A tyrosine in a short loop is the most distinctive residue of the site studied here on translation initiation factor IF-1 from Actinomycetota. It is followed in sequence by an aspartate, a proline, a threonine and a lysine, and nearby strands add a patch of aliphatic side chains. The binder is an antibody Fv. All structures and changes in binding described here are computational predictions, and none has been measured in the laboratory.

Target: MSNDDYIKASGTVLQVMGNATFKVEVEGGLEVMAKAAGRMRRGRKIRILPGDKVEVEVSTYDPTKGRIVWRYR

Starting Fv: VH: QVQLQQSGAELAKPGASVNLSCKASGYTFTNSLMHWVKQRPGQGLEWIGYIFPVLDHISYNQQFKDKATLTADKSSSTAYMQLSRLTYEDSSVYYCARSDYGSPETDELKVVWGTGTTVTVSS VL: DVLMTQIPLSLPVSLGDQASISCRSSQNLVDDDGDTHLEWYLQKPGQSPKLLIYKVSNRASGVPDRFSGSGSGTDFTLKISRVEAEDLGVYYCFQSLRHPATFGSGTKLEIK

Numbering is sequential along each chain. Antibody residues carry the prefix VH or VL, and unprefixed residues belong to the target. In the starting model, VL gathers around Tyr61 and offers aspartates to Lys35 and Lys65, while CDR-H2 covers Ile7, Ala9 and Leu30. Each variant is built on and compared with the reference, the best design up to that point.

## Variant 1: VH L55N + VL H99N

VH Leu55, in CDR-H2, rests against Ile7, Ala9 and Glu27, and VL His99, in CDR-L3, lies against Asp5. Replacing both with asparagine is computed to be strongly unfavorable, and no reliable binding pose emerges. A polar amide probably suits the aliphatic patch poorly, although either substitution could be responsible.

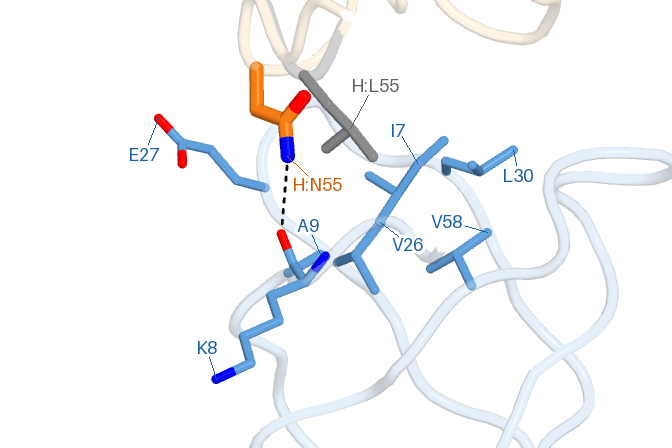
VH L55N near Ile7, Ala9 and Glu27, with the old side chain in gray, the new one in orange and target residues in blue. Dashes in these pictures mark polar contacts in a single prediction; only those that persist from model to model count as bonds in the text.

## Variant 2: VH F52N + VL H37Q

VH Phe52, in CDR-H2, spans Ile7, Leu30 and Pro63, while VL His37, in CDR-L1, sits against Tyr61. The pair of substitutions is computed to be unfavorable. VL Gln37 keeps the Tyr61 contact, but VH Asn52 only grazes Ile7 and Pro63. Lost nonpolar packing is a plausible cause, and new contacts from VH Asn31 evidently do not make up for it.

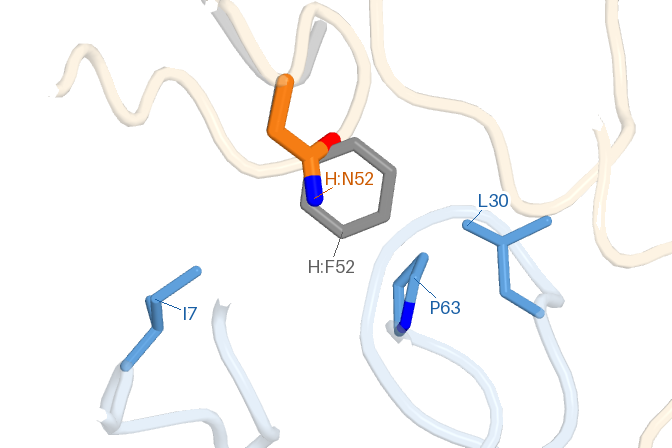
VH F52N beside Ile7, Leu30 and Pro63.

## Variant 3: VL R98N

VL Arg98, in CDR-L3, hydrogen-bonds to the backbone of Ser2. Asparagine here is computed to be neutral. The shorter side chain finds no lasting partner, which suggests that this bond to the target's N-terminus contributes little.

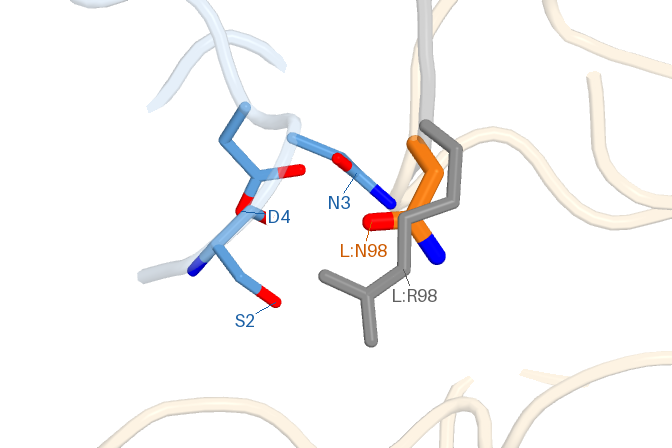
VL R98N near Ser2, Asn3 and Asp4.

## Variant 4: VH F52L + VH Y101L

Leucines replace VH Phe52, over Ile7, Leu30 and Pro63, and VH Tyr101, which lies against Asp62 from CDR-H3. The result is computed to be unfavorable. VH Leu52 retains only Pro63, while VH Leu101 touches Tyr61 and Asp62. Neighboring contacts with Ile7 and Met33 disappear, as does the hydrogen bond from VL Asp31 to Tyr61, so the cost may be spread across the interface.

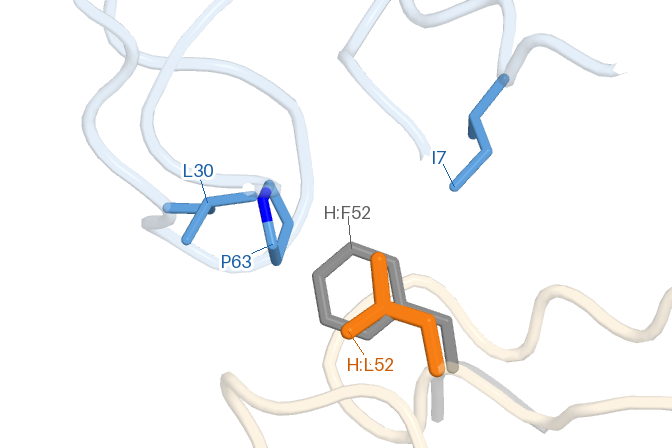
VH F52L with Ile7, Leu30 and Pro63.

## Variant 5: VH L55I + VH P104V

VH Leu55 contacts Ile7, Ala9 and Glu27, and VH Pro104, in CDR-H3, contacts Met33. Introducing β-branched residues at both positions is computed to be strongly unfavorable. VH Ile55 merely brushes Ile7, Lys8 and Glu27, and VH Val104 leaves Met33 for a faint contact with Thr64. Both are still nonpolar, so side-chain shape, or the loss of proline's backbone constraint, is the likelier problem.

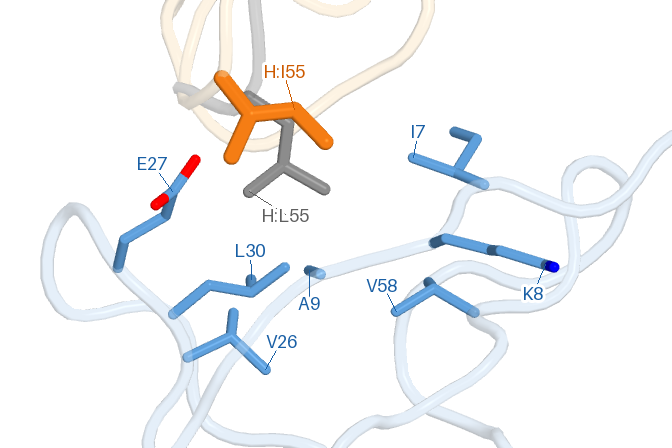
VH L55I among Ile7, Lys8, Ala9 and Glu27.

## Variant 6: VH F52L + VL D32S

Leucine again replaces VH Phe52 over Ile7, Leu30 and Pro63, now alongside serine at VL Asp32, a CDR-L1 residue hydrogen-bonded to Ser2. This combination is computed to be neutral. VH Leu52 again keeps only Pro63, and VL Ser32 makes no stable contact. Leucine can therefore be tolerated at VH 52, which hints that Y101L contributed to the loss in variant 4.

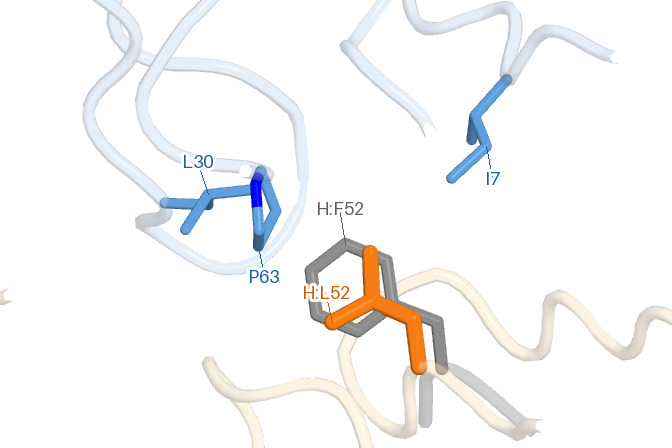
VH F52L next to Ile7, Leu30 and Pro63.

## Variant 7: VH L55Y

Tyrosine alone replaces VH Leu55 against Ile7, Ala9 and Glu27. The substitution is computed to be favorable, and the variant becomes the reference. VH Tyr55 preserves those contacts and extends to Val26 and Leu30, while VH Asn31 gains a hydrogen bond to the Gly28 backbone. The larger ring probably covers nonpolar surface that leucine leaves exposed.

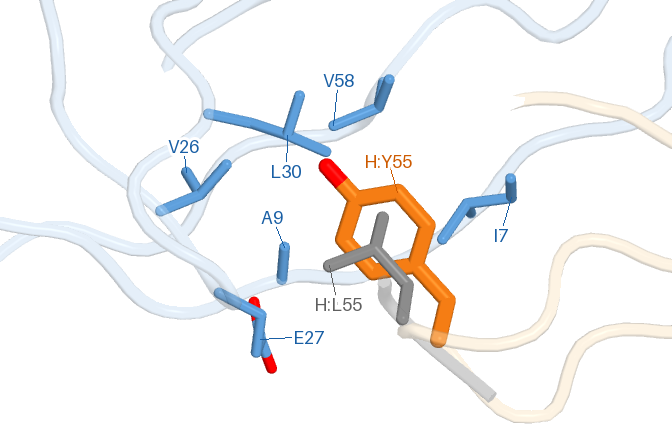
VH L55Y with Ile7, Ala9, Val26, Glu27 and Leu30.

## Variant 8: VH Y50Q + VH H57L

In CDR-H2, VH Tyr50 lies against Thr60 and VH His57 against Ile7. Exchanging both rings for acyclic side chains is computed to be strongly unfavorable. The model yields no dependable pose, so there are no new contacts to interpret. Flat side chains may be needed at one or both positions.

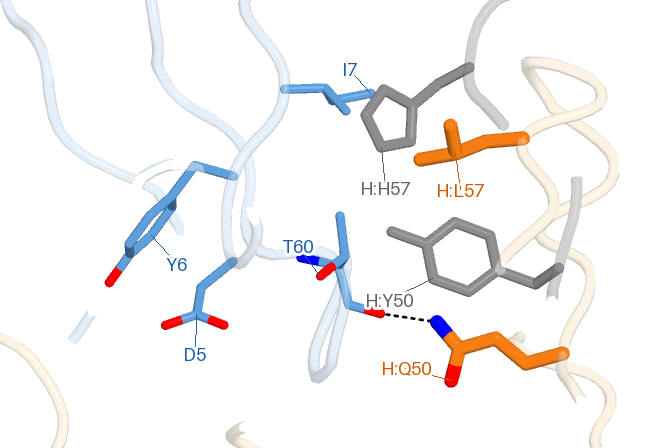
VH H57L and VH Y50Q near Asp5, Ile7 and Thr60.

## Variant 9: VL D33E

VL Asp33, in CDR-L1, forms salt bridges with Lys35 and Lys65. Lengthening it to glutamate is computed to be neutral. VL Glu33 holds neither bridge consistently, so these particular pairings seem dispensable, perhaps because the loop remains acidic overall.

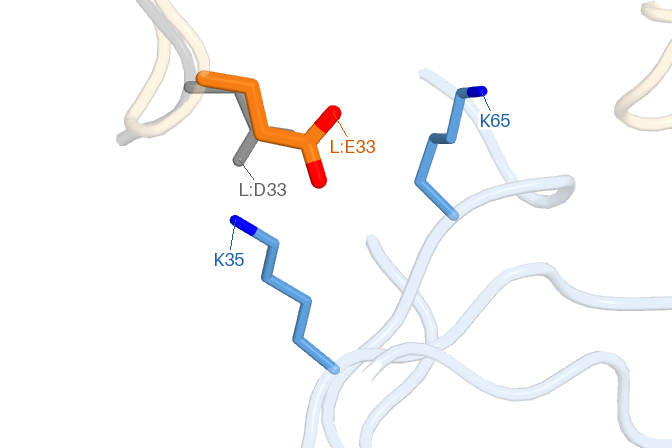
VL D33E near Lys35 and Lys65.

## Variant 10: VL K55E

VL Lys55, in CDR-L2, sits close to the like-charged Lys65. Reversing its charge is computed to be strongly unfavorable. VL Glu55 forms no persistent contact, and the contacts do not explain the loss. One possibility is repulsion from nearby Asp62 and the acidic residues of CDR-L1.

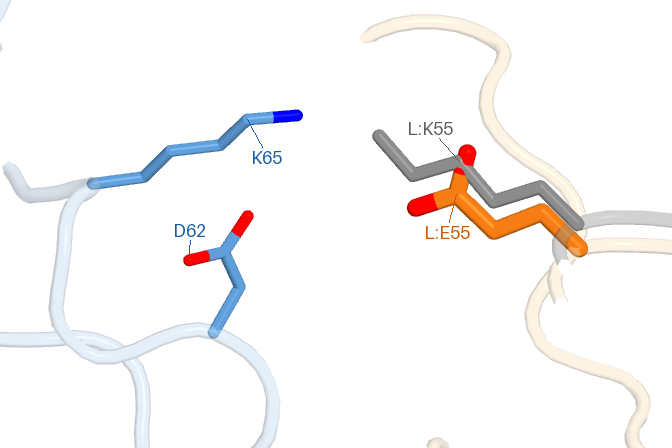
VL K55E near Asp62 and Lys65.

## Variant 11: VH H57M

Methionine replaces VH His57, which rests on Ile7. This single substitution is computed to be strongly unfavorable. VH Met57 still touches Ile7 and also reaches Asp5, while VL Asp33 loses its bridge to Lys35, changes too modest to explain the result. Together with variant 8, it suggests that a flexible aliphatic chain cannot stand in for a ring here.

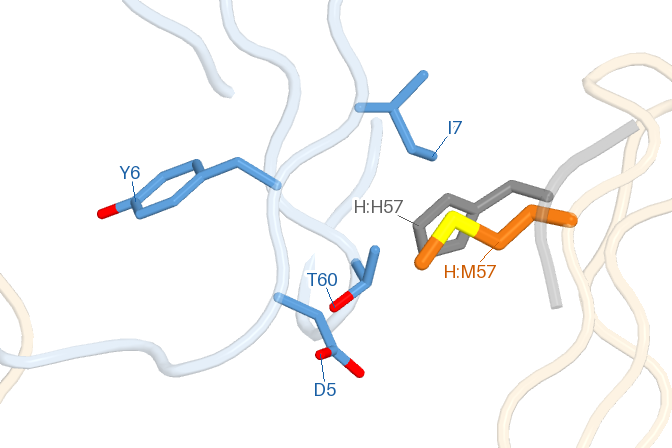
VH H57M beside Asp5 and Ile7.

## Variant 12: VH D107N + VL H37Y

VH Asp107, in CDR-H3, has no stable contact in the reference, though it lies near Asp62 in the starting model. VL His37 contacts Tyr61. Together the substitutions are computed to be favorable, and both pass into the new reference.

VH Asn107 hydrogen-bonds to Asp62 and Thr64. VL Tyr37 lies against Tyr61 and Asp62 and hydrogen-bonds to Asp62 and Lys65, while VL Lys55 gains a salt bridge with Asp62. Removing a negative charge and adding hydrogen-bond donors probably suits this acidic residue, but the share of each substitution is unknown.

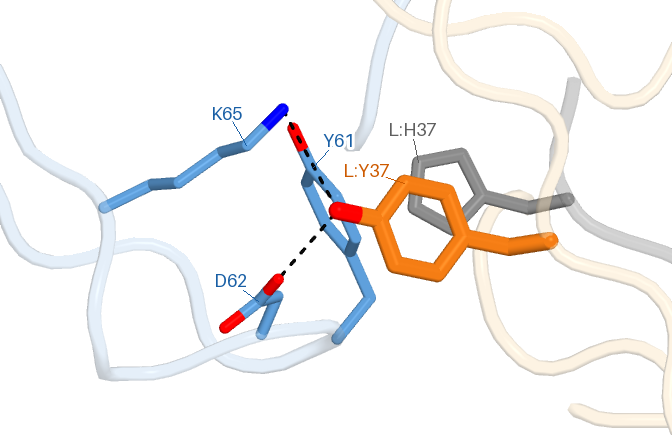
VL H37Y with Tyr61, Asp62 and Lys65.

## Variant 13: VH Y55L + VH Y101R

VH Tyr55, which covers Ile7, Ala9, Val26, Glu27 and Leu30, reverts to leucine, and arginine replaces VH Tyr101 against Asp62. The net effect is computed to be neutral. VH Leu55 touches only Ile7, Ala9 and Val58, whereas VH Arg101 adds a salt bridge with Asp62. Given variant 7, the new charge pair may be offsetting poorer packing.

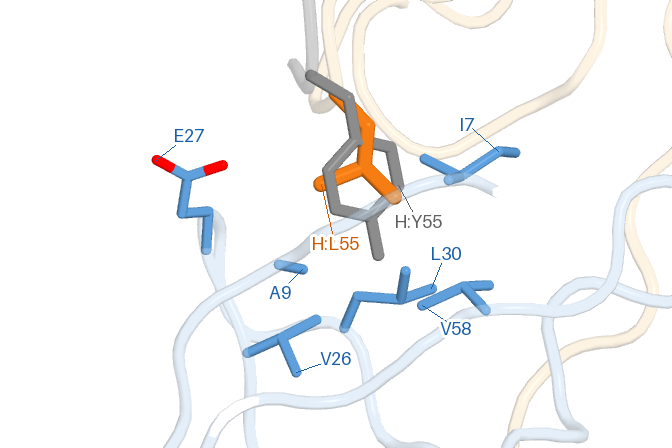
VH Y55L among Ile7, Ala9, Val26, Glu27, Leu30 and Val58.

## Variant 14: VH Y101N + VL Y37I

VH Tyr101 contacts Asp62, and VL Tyr37 engages Tyr61, Asp62 and Lys65. Replacing both tyrosines is computed to be neutral. VH Asn101 lies against Asp62 and Pro63, VL Ile37 keeps only Tyr61, and the bridge from VL Lys55 to Asp62 is lost. The hydrogen bonds of VL Tyr37 thus appear nonessential, which hints that D107N matters in variant 12, unless VH Asn101 compensates here.

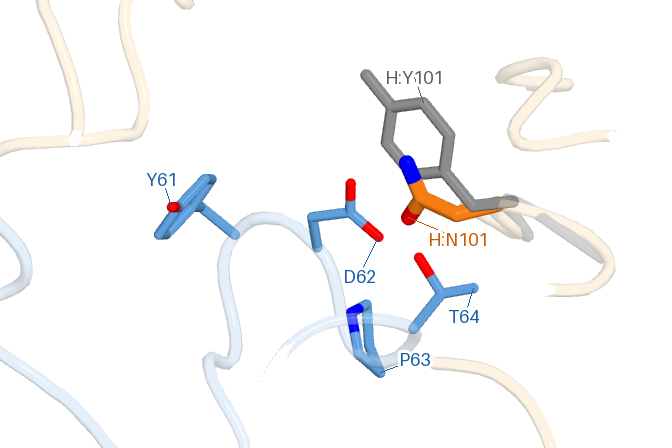
VH Y101N beside Tyr61, Asp62, Pro63 and Thr64.

## Variant 15: VH L33Q + VH H57F

VH Leu33, in CDR-H1, makes only glancing contact with Thr60 and Pro63. VH His57 rests on Ile7 and hydrogen-bonds to Asp5. The double substitution is computed to be favorable and is adopted as the reference.

VH Gln33 and VH Tyr50 now hydrogen-bond to the Thr60 backbone, and VH Phe57 lies across Ile7 and Thr60, while hydrogen bonds to Asp5 are lost. Unlike methionine or leucine, phenylalanine preserves a flat ring at VH 57. The gain could come from that ring, the backbone bonds or both.

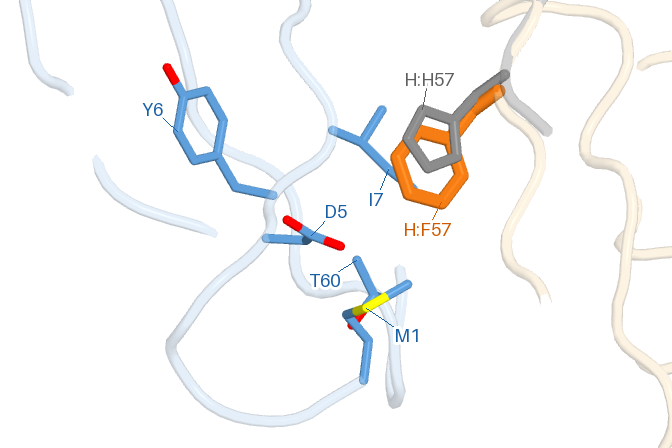
VH H57F near Asp5, Ile7 and Thr60.

## Variant 16: VH G102P

VH Gly102, in CDR-H3, is only just in contact with Thr64. Proline at this position is computed to be neutral. It makes no lasting contact itself, VH Tyr101 shifts from Asp62 to Thr64, and VH Gln33 loses its backbone bond. The loop seems to accommodate the constraint without benefiting from it.

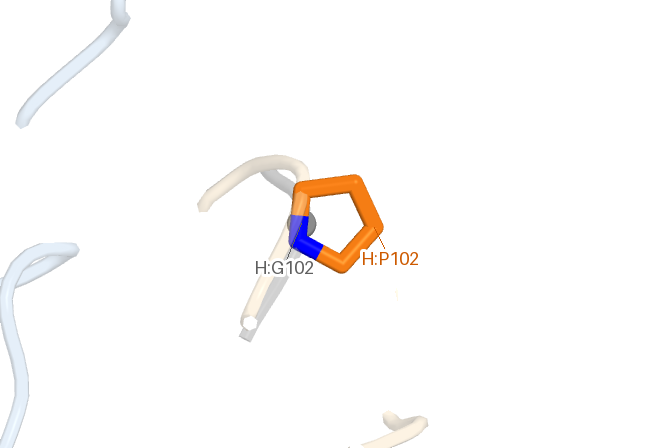
VH G102P, with no target residue close enough to be drawn.

## The resulting design and its interface

The best design is variant 15, which carries VH L33Q + VH L55Y + VH H57F + VH D107N + VL H37Y. Relative to the starting Fv, this set is computed to be strongly favorable, and the interface is predicted with confidence.

Final Fv: VH: QVQLQQSGAELAKPGASVNLSCKASGYTFTNSQMHWVKQRPGQGLEWIGYIFPVYDFISYNQQFKDKATLTADKSSSTAYMQLSRLTYEDSSVYYCARSDYGSPETNELKVVWGTGTTVTVSS VL: DVLMTQIPLSLPVSLGDQASISCRSSQNLVDDDGDTYLEWYLQKPGQSPKLLIYKVSNRASGVPDRFSGSGSGTDFTLKISRVEAEDLGVYYCFQSLRHPATFGSGTKLEIK

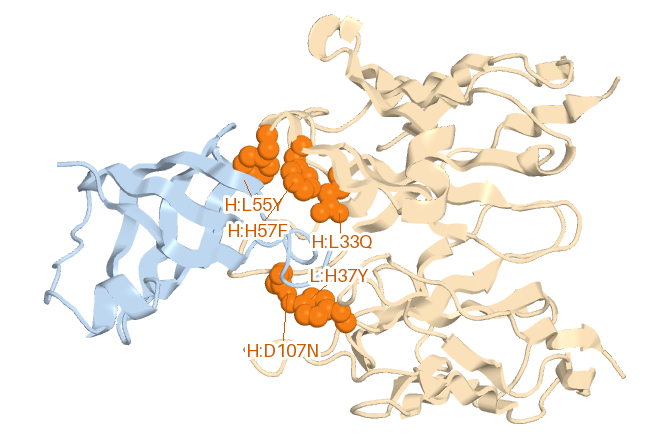
The whole final complex, with the target in pale blue, the Fv in pale orange and side chains that differ from the start as orange spheres.

The predictions favor broad aromatic coverage of the target's aliphatic patch. Tyrosine at VH 55, over Ile7, Ala9, Val26 and Leu30, is the only improvement isolated by a single substitution. VH 57 appears to need a ring against Ile7, and VH 52 a nonpolar side chain against Pro63, with phenylalanine also reaching Leu30. VH Tyr50 and VH Pro104 are best retained, although each is replaced only as part of a pair.

Along the loop from Thr60 to Lys65, the predictions favor polar partners: glutamine at VH 33 for the Thr60 backbone, a neutral amide at VH 107 near Asp62 and Thr64, and lysine at VL 55 near Asp62. Tyr61 is enclosed by VL Asp31, VL Leu97 and VL 37, where tyrosine or isoleucine can serve. Contacts with Ser2 and the exact salt bridges of VL Asp33 appear to matter little.

The clearest substitutions to avoid are glutamate at VL 55 and methionine at VH 57, each predicted to be very costly alone. On the weaker evidence of paired substitutions, the predictions also disfavor asparagine at VH 52 or VH 55, isoleucine at VH 55, and leucine at VH 57 or VH 101.